# Designing a nanobody against a PilT domain protein

A tryptophan, with a tyrosine beside it, marks a mostly helical site on the target, a putative PilT protein domain-containing protein from Candidatus Nitrososphaera gargensis. The binder is a 113-residue nanobody. All structures and binding outcomes here come from computer prediction, and none from experiment.

Target sequence: MTGNKIVIDASVIAKWYNNEALTDKALLVLQSFINGRIHLCAPEHLLYEVGNSIWKNKALSTADCMQAMNDLMEMDIEFTRLDPAMASKAMKLARDLSISYYDALYIQLSIDRHMTLLSADVKLISKARGNSNAMHLKDCQEQ

Starting nanobody: QVQLQESGGGLVQPGGSLRLSCAASGTSGRPLIMGWYRQAPGKERELVASINIFGVKSYAESVEGRFTISRDNVKNTLYLQMNSLKPEDTAMYYCRDLLRKSWGQGTQVTVSS

A model of the two together, with the target as the first chain:
């Protein structure tokens, strides 16, 4: 998987900052990313989703939350800004699949960039199949 | 900026044990995710174990069951207990805040007869 680019959603990244199911697998993904074995891509709205998840975590102090956001912004995750073509295609996809526009943007990015979508959200994975490659976090192998 | 200093390495016979320590200082927030890496001669550095601030641990398959990572948030210290050591565990061991890019000098672990 050296140099592979994948689309990652908030369900995986939020586990870096929480004690929950599959946090161990999410930490392995972080390891692979830090070591340059994979590259992570996401729609820019990922930052708002993860930021809100960090803010809701009452086990973190304000200083911890501030540091976490600074670190997230300084990581080499490739964020894609919404453009008119992607916006239009994602709207059609959201309506066709009966999913939120936010979720459709993850799938649409994976389609447009020919990348696997990595998520811990079973519903998102289910809706993505038939349109793009999608992999559940539980199925990731150590690399 | 966090500063990390590893200690506890040494020479040990196969089947032996060592406990590595890593003192952390100079951070405004607590390190959220920390880990131990190792680098054998001629090899790339690999992550051996990680632990987040909530105590959730992850291990490389090659060390699971033999190594235990832990952290003391009061002392800001990261530990790696290494049991049942094998010659293939010989490496320079580094602790790291996984969200930072800098590396310390490391501590050498050598396992030989």
């Amino acid at each position: 998987m050296t140099g592979n680019k994948i689309v990652i959603d908030a369900s995986v990244i939020a586990k870096w900052y929480n004690n929950e199911a599959l946090t161990d697998k999410a930490l392995l993904v972080l390891q692979s990313f830090i070591n340059g074995r994979i590259h992570l891509c996401a729609p820019e709205h990922l930052l708002y989703e993860v930021g809100n998840s960090i803010w809701k975590n009452k086990a973190l102090s304000t200083a911890d939350c501030m540091q976490a956001m600074n670190d997230l912004m300084e990581m080499d995750i490739e964020f894609t800004r919404l453009d008119p073509a992607m916006a239009s295609k994602a709207m059609k996809l959201a309506r066709d699949l009966s999913i939120s526009y936010y979720d459709a943007l993850y799938i649409q990015l994976s389609i447009d960039r020919h990348m696997t979508l990595l998520s811990a959200d079973v519903k998102l994975i289910s809706k993505a199949r038939g349109n793009s490659n999608a992999m559940h976090l539980k199925d990731c192998q150590e690399q | 900026q966090v500063q990390l200093q590893e200690s506890g390495g040494g020479l040990v016979q196969p089947g032996g044990s060592l406990r590595l320590s890593c003192a952390a200082s100079g951070t405004s927030g607590r390190p959220l995710i920390m880990g131990w890496y190792r680098q054998a001669p001629g090899k790339e550095r690999e992550l051996v174990a990680s632990i987040n601030i909530f105590g959730v641990k992850s291990y490389a398959e090659s060390v699971e069951g033999r190594f235990t990572i832990s952290r003391d948030n009061v002392k800001n210290t990261l530990y790696l207990q290494m049991n049942s050591l094998k010659p293939e565990d010989t490496a320079m061991y580094y602790c790291r805040d996984l969200l930072r890019k800098s590396w310390g000098q490391g501590t050498q672990v050598t396992v030989s007869s």

Numbering runs sequentially along each chain, without an antibody numbering scheme. Every substitution is in the binder, and each design is built on and compared with the reference, the best design so far.

## Design 1

Would I regret ordering I to F at position 33, in CDR1?

Result: Not really; predicted binding is about the same. The binder's I33 rests against target W16, L27 and L30, and phenylalanine keeps these partners while reaching Y17. This hydrophobic patch appears to accept a ring without rewarding it. The starting design remains the reference.

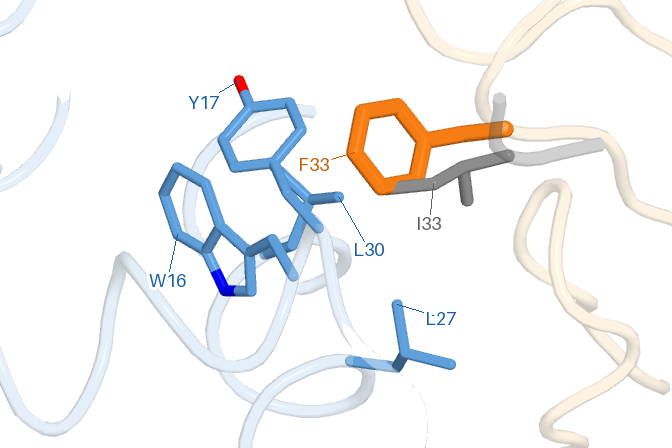
I to F at position 33 near target W16, Y17, L27 and L30, with the old side chain gray, the new one orange and target residues blue. These views use one predicted model apiece and draw its polar contacts as dashes; the discussion ignores those that don't recur across predictions.

## Design 2

What does R to K at position 100, in CDR3, do to binding?

Result: It leaves predicted binding essentially unchanged. Lysine preserves arginine's salt bridge to target D71, so either positive side chain seems to serve. Elsewhere, binder L32 gains contact with target Q67, while binder K101 loses its salt bridge to target D76. The reference keeps R100.

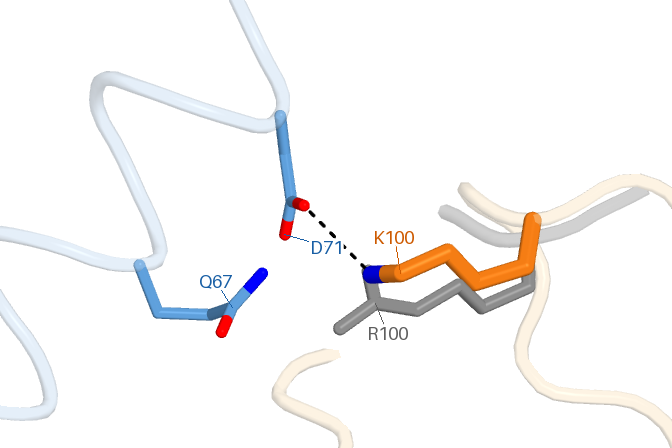
R to K at position 100, with target Q67 and D71.

## Design 3

Does S to T at position 28, in CDR1, outperform the reference?

Result: No, the two are predicted to be on par. Serine only grazes target A63, and threonine grazes both A63 and Q67. The binder's G29 gains a backbone hydrogen bond to Q67, with no evident benefit. Position 28 seems too peripheral for an extra methyl group to matter, and serine stays.

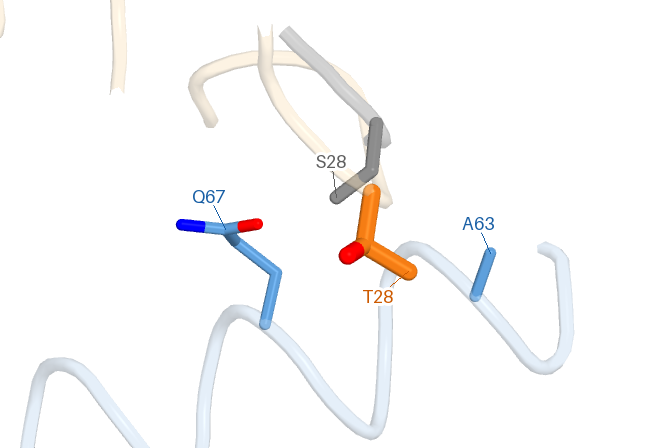
S to T at position 28, with target A63 and Q67.

## Design 4

Do G to A at position 29 and L to R at position 32, both in CDR1, make a weaker binder?

Result: Yes, predicted binding is weaker, and the model cannot place this binder reliably. In the reference, G29 skims target A63 and D64, while L32 lies against target Y17 and A68. A charge on that nonpolar surface could be costly, as could losing glycine's flexibility, but without a dependable structure both ideas are conjecture. Neither substitution is kept.

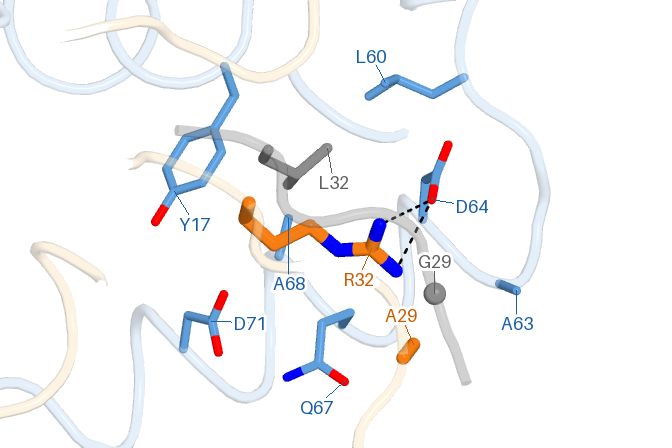
L to R at position 32 and G to A at position 29, with target Y17, L60, A63, D64, Q67, A68 and D71.

## Design 5

Is the effect on affinity of F to L at position 54 and S to L at position 58, both in CDR2, positive, negative or null?

Result: Positive in the prediction, and large. Leucine at 54 gives up phenylalanine's contact with target Y17 but retains N18, N19, A59 and L60. At 58, serine hardly reaches the target, whereas leucine settles against its L27 and L28. Binder L32 also picks up target Q67.

Covering two target leucines with a hydrophobic side chain is a plausible source of the gain, although the substitutions are not tested apart. Both enter the new reference.

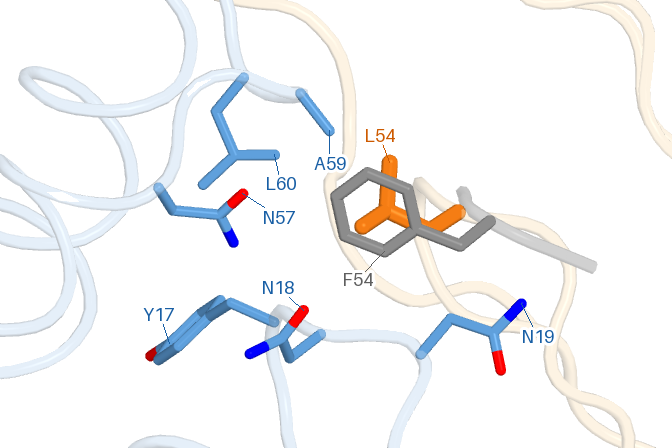
F to L at position 54, with target Y17, N18, N19, N57, A59 and L60.

## Design 6

Would I regret ordering I to V at position 53 with V to I at position 56, both in CDR2?

Result: Probably, since predicted binding gets worse. Position 53 brushes target Y17, L60 and D64 with either residue. At 56, isoleucine keeps valine's contacts with target N19 and T23 but loses L27, despite being larger. Extra bulk may sit awkwardly here, though the shortened side chain at 53 could also contribute. The reference stands.

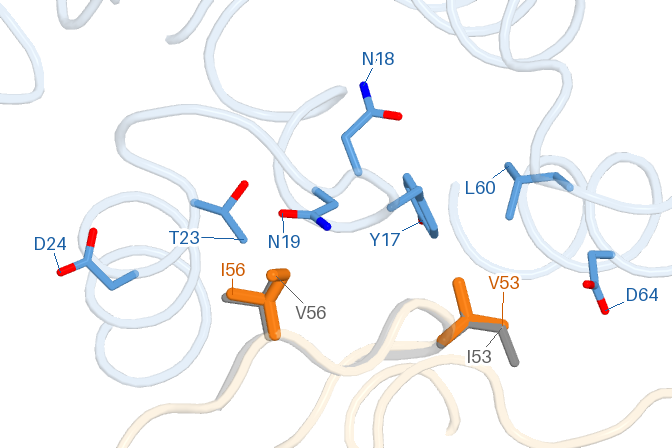
V to I at position 56 and I to V at position 53, with target Y17, N18, N19, T23, D24, L60 and D64.

## Design 7

How do G to L at position 29 and R to K at position 30, in CDR1, affect binding?

Result: They impair predicted binding. Lysine maintains arginine's salt bridge to target D64, but leucine at 29 loses the backbone hydrogen bond that glycine makes to target Q67 in this reference. Binder L32 shifts from target D64, Q67 and A68 toward W16 and L30, and binder I33 gains target Q31. The loop appears to rearrange, so preserving the charge is not enough. Both substitutions are dropped.

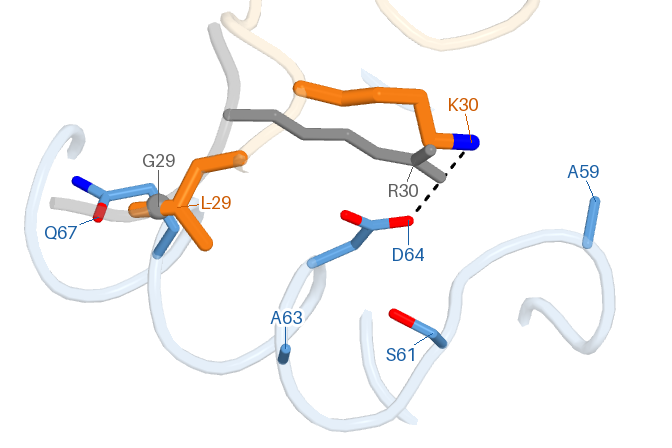
R to K at position 30 and G to L at position 29, with target A59, S61, A63, D64 and Q67.

## Design 8

Does R to Y at position 30, in CDR1, with L to S at position 54, in CDR2, beat the reference?

Result: No, it is predicted to underperform. Tyrosine exchanges the salt bridge to target D64 for a backbone hydrogen bond to Q67. Serine hydrogen bonds to the backbone of target Y17 and stays against N18 and N19, but no longer covers A59 and L60. Although binder I53 closes in on target Y17 and L60, the new contacts apparently do not repay the lost charge pair and nonpolar cover. The reference is unchanged.

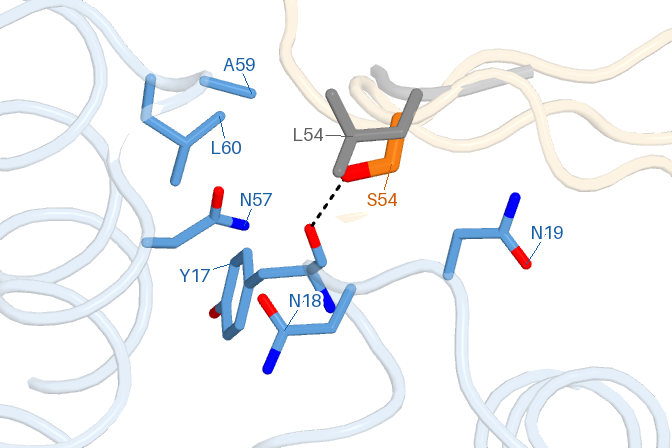
L to S at position 54, with target Y17, N18, N19, N57, A59 and L60.

## Design 9

Is binding weaker with L to V at position 98 and K to R at position 101, both in CDR3?

Result: No, it is predicted to be stronger. Valine keeps leucine's contact with target I34 and adds L30. Arginine retains lysine's salt bridge to target D76, lies against I34 and hydrogen bonds to the backbone of M75. Binder R96 also gains a hydrogen bond to target N35.

Arginine's broad charged tip can engage several partners at once, which may help, but the credit belongs to the pair. This design becomes the reference.

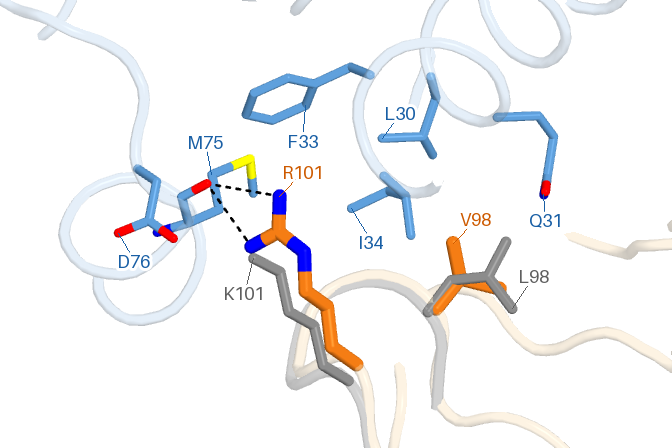
K to R at position 101 and L to V at position 98, with target L30, Q31, F33, I34, M75 and D76.

## Design 10

Do I to L at position 33, in CDR1, and R to Y at position 101, in CDR3, raise affinity, lower it or leave it alone?

Result: They lower predicted affinity sharply. Leucine at 33 holds target L30 but loses W16. Tyrosine still touches target I34, yet forfeits the D76 salt bridge and the M75 backbone hydrogen bond. Binder G29 and L32 also lose their hold on target Q67, while binder I53 gains target L60 and D64. Disturbing CDR1 and CDR3 together may explain the size of the drop. Neither substitution is kept.

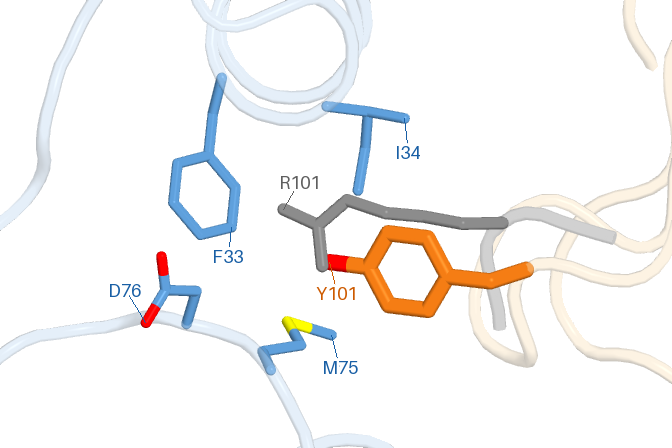
R to Y at position 101, with target F33, I34, M75 and D76.

## Design 11

Would I regret ordering L to Y at position 58, in CDR2, with R to Y at position 96, in CDR3?

Result: Probably; predicted binding is far worse. Tyrosine at 58 meets the same target L27 and L28 as leucine does. At 96, it trades the hydrogen bond to target N35 for packing against I34, and binder I33 regains target L27. These modest changes do not explain so large a loss. The reference stays.

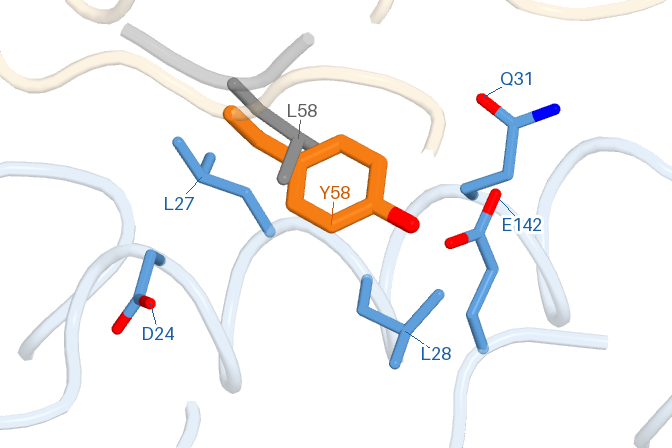
L to Y at position 58, with target D24, L27, L28, Q31 and E142.

## Design 12

What happens to binding with R to E at position 96 and R to N at position 100, both in CDR3?

Result: It is heavily impaired in the prediction. Glutamate loses the hydrogen bond to target N35 and only skims I34. Asparagine hydrogen bonds to target D71, which R100 lies against in the reference. Binder R101 finds the backbone of target I34 but loses its salt bridge to D76, and the binder's G29 and V98 lose contacts too.

Making CDR3 so much less positive probably suits the nearby target aspartates poorly. Both arginines stay.

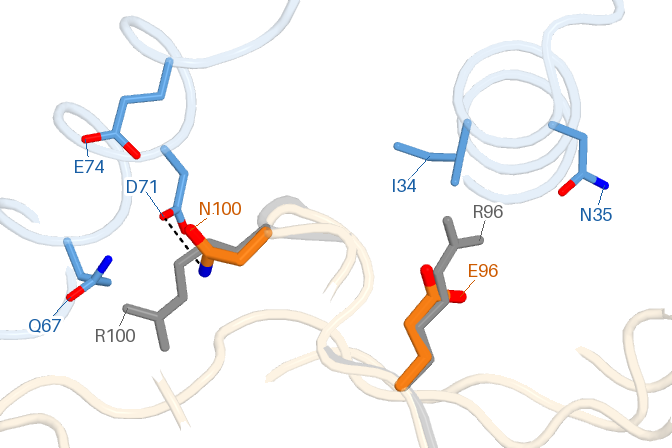
R to N at position 100 and R to E at position 96, with target I34, N35, Q67, D71 and E74.

## Design 13

Does R to D at position 96 with L to I at position 99, both in CDR3, outperform the reference?

Result: No, predicted binding falls short. Aspartate gives up the hydrogen bond to target N35 and finds no stable partner. Isoleucine preserves leucine's contacts with target Y17, L30, D71 and M75. However, binder I33 and V98 both lose target L30, and V98 also loses I34. Either the reversed charge or the altered branching may unsettle this hydrophobic cluster. The pair is discarded.

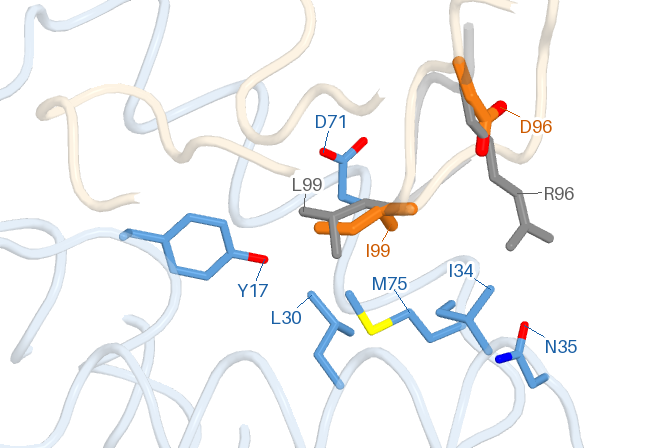
L to I at position 99 and R to D at position 96, with target Y17, L30, I34, N35, D71 and M75.

## Design 14

Do R to N at position 30, in CDR1, and I to T at position 53, in CDR2, weaken binding?

Result: Yes, by a wide predicted margin. Neutral asparagine cannot keep the salt bridge to target D64, and threonine retains only a light touch on target L60, losing Y17 and D64. The hydrogen bonds from binder G29 to target Q67 and from binder R96 to target N35 vanish, as does binder V98's contact with target I34. This suggests a loosening across the interface. The reference holds.

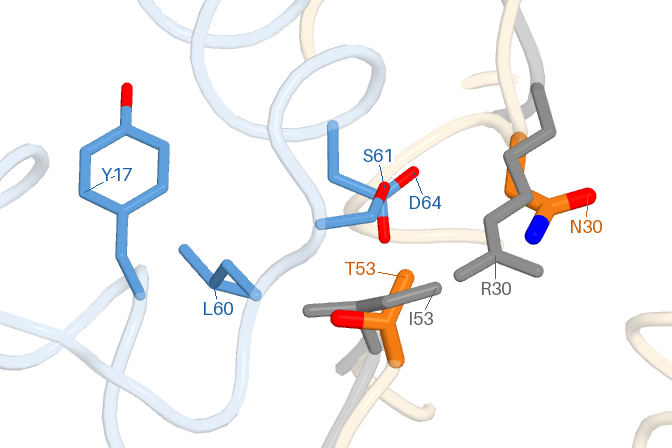
R to N at position 30 and I to T at position 53, with target Y17, L60, S61 and D64.

## Design 15

Is the effect of V to G at position 56, in CDR2, positive, negative or null?

Result: Strongly positive for predicted affinity. Valine presses on target N19, T23 and L27, whereas glycine scarcely touches them. Other binder residues gain instead: N52 meets target W16, I33 meets L27, and framework Y37 meets Q31. Binder R96 loses target N35 and binder V98 loses I34, so neither contact seems essential.

Removing the side chain may let CDR2 bend or sit closer, which also fits the poorer showing of isoleucine here in design 6. This lone substitution gives the new reference.

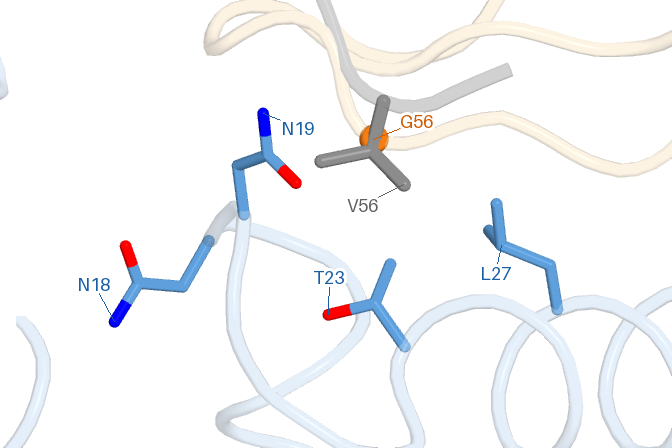
V to G at position 56, with target N18, N19, T23 and L27.

## Design 16

Would I regret ordering L to F at position 58, in CDR2?

Result: Not really; predicted binding is roughly equal. Both side chains lie against target D24, L27 and L28, while binder R101 loses its contact with target I34. A ring evidently fits, so the loss in design 11 more likely involves tyrosine's hydroxyl or position 96. Leucine is retained.

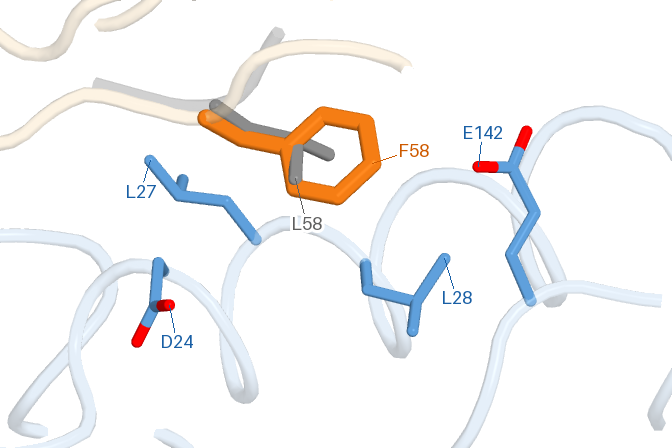
L to F at position 58, with target D24, L27, L28 and E142.

## The best design

Design 15 is the best overall, with a confidently modelled interface and far better predicted binding than the start. It carries F to L at position 54, V to G at position 56, S to L at position 58, L to V at position 98 and K to R at position 101.

Final sequence: QVQLQESGGGLVQPGGSLRLSCAASGTSGRPLIMGWYRQAPGKERELVASINILGGKLYAESVEGRFTISRDNVKNTLYLQMNSLKPEDTAMYYCRDVLRRSWGQGTQVTVSS

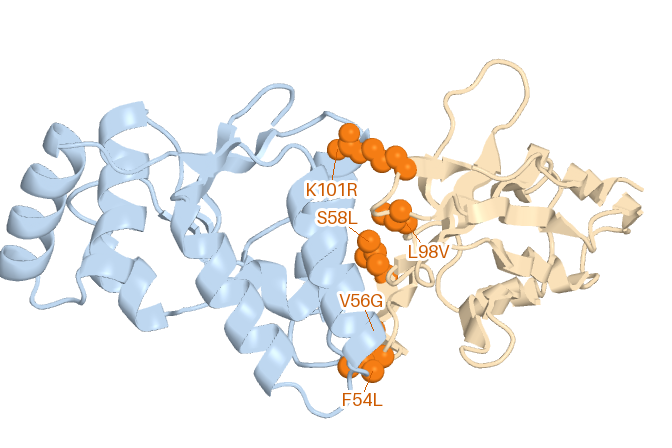
The whole final complex, with the target pale blue, the binder pale orange and side chains that differ from the start as orange spheres.

## What the target wants

The predictions favor a hydrophobic center, with binder L32, I33, V98 and L99 covering the surface around target W16, Y17, L27, L30 and M75. In CDR2, they favor leucine at 54 against target A59 and L60, leucine or phenylalanine at 58 against L27 and L28, and glycine at 56. Binder N52 hydrogen bonds to the backbone of target W16 and N18, while framework Y37 and L47 meet target Q31.

Around that center, the favored designs pair binder R30 with target D64 and binder R101 with target D76, and keep G29, whose backbone bonds to target Q67. Phenylalanine at 33, threonine at 28 and lysine at 100 are tolerated in the starting design without predicted gain.

The predictions disfavor bulk at 29 or 56, a charge at 32, small polar residues at 53 or 54, and loss of positive charge at 30 or in CDR3. Apart from the preference for glycine at 56, these cautions rest on paired substitutions, so each is provisional.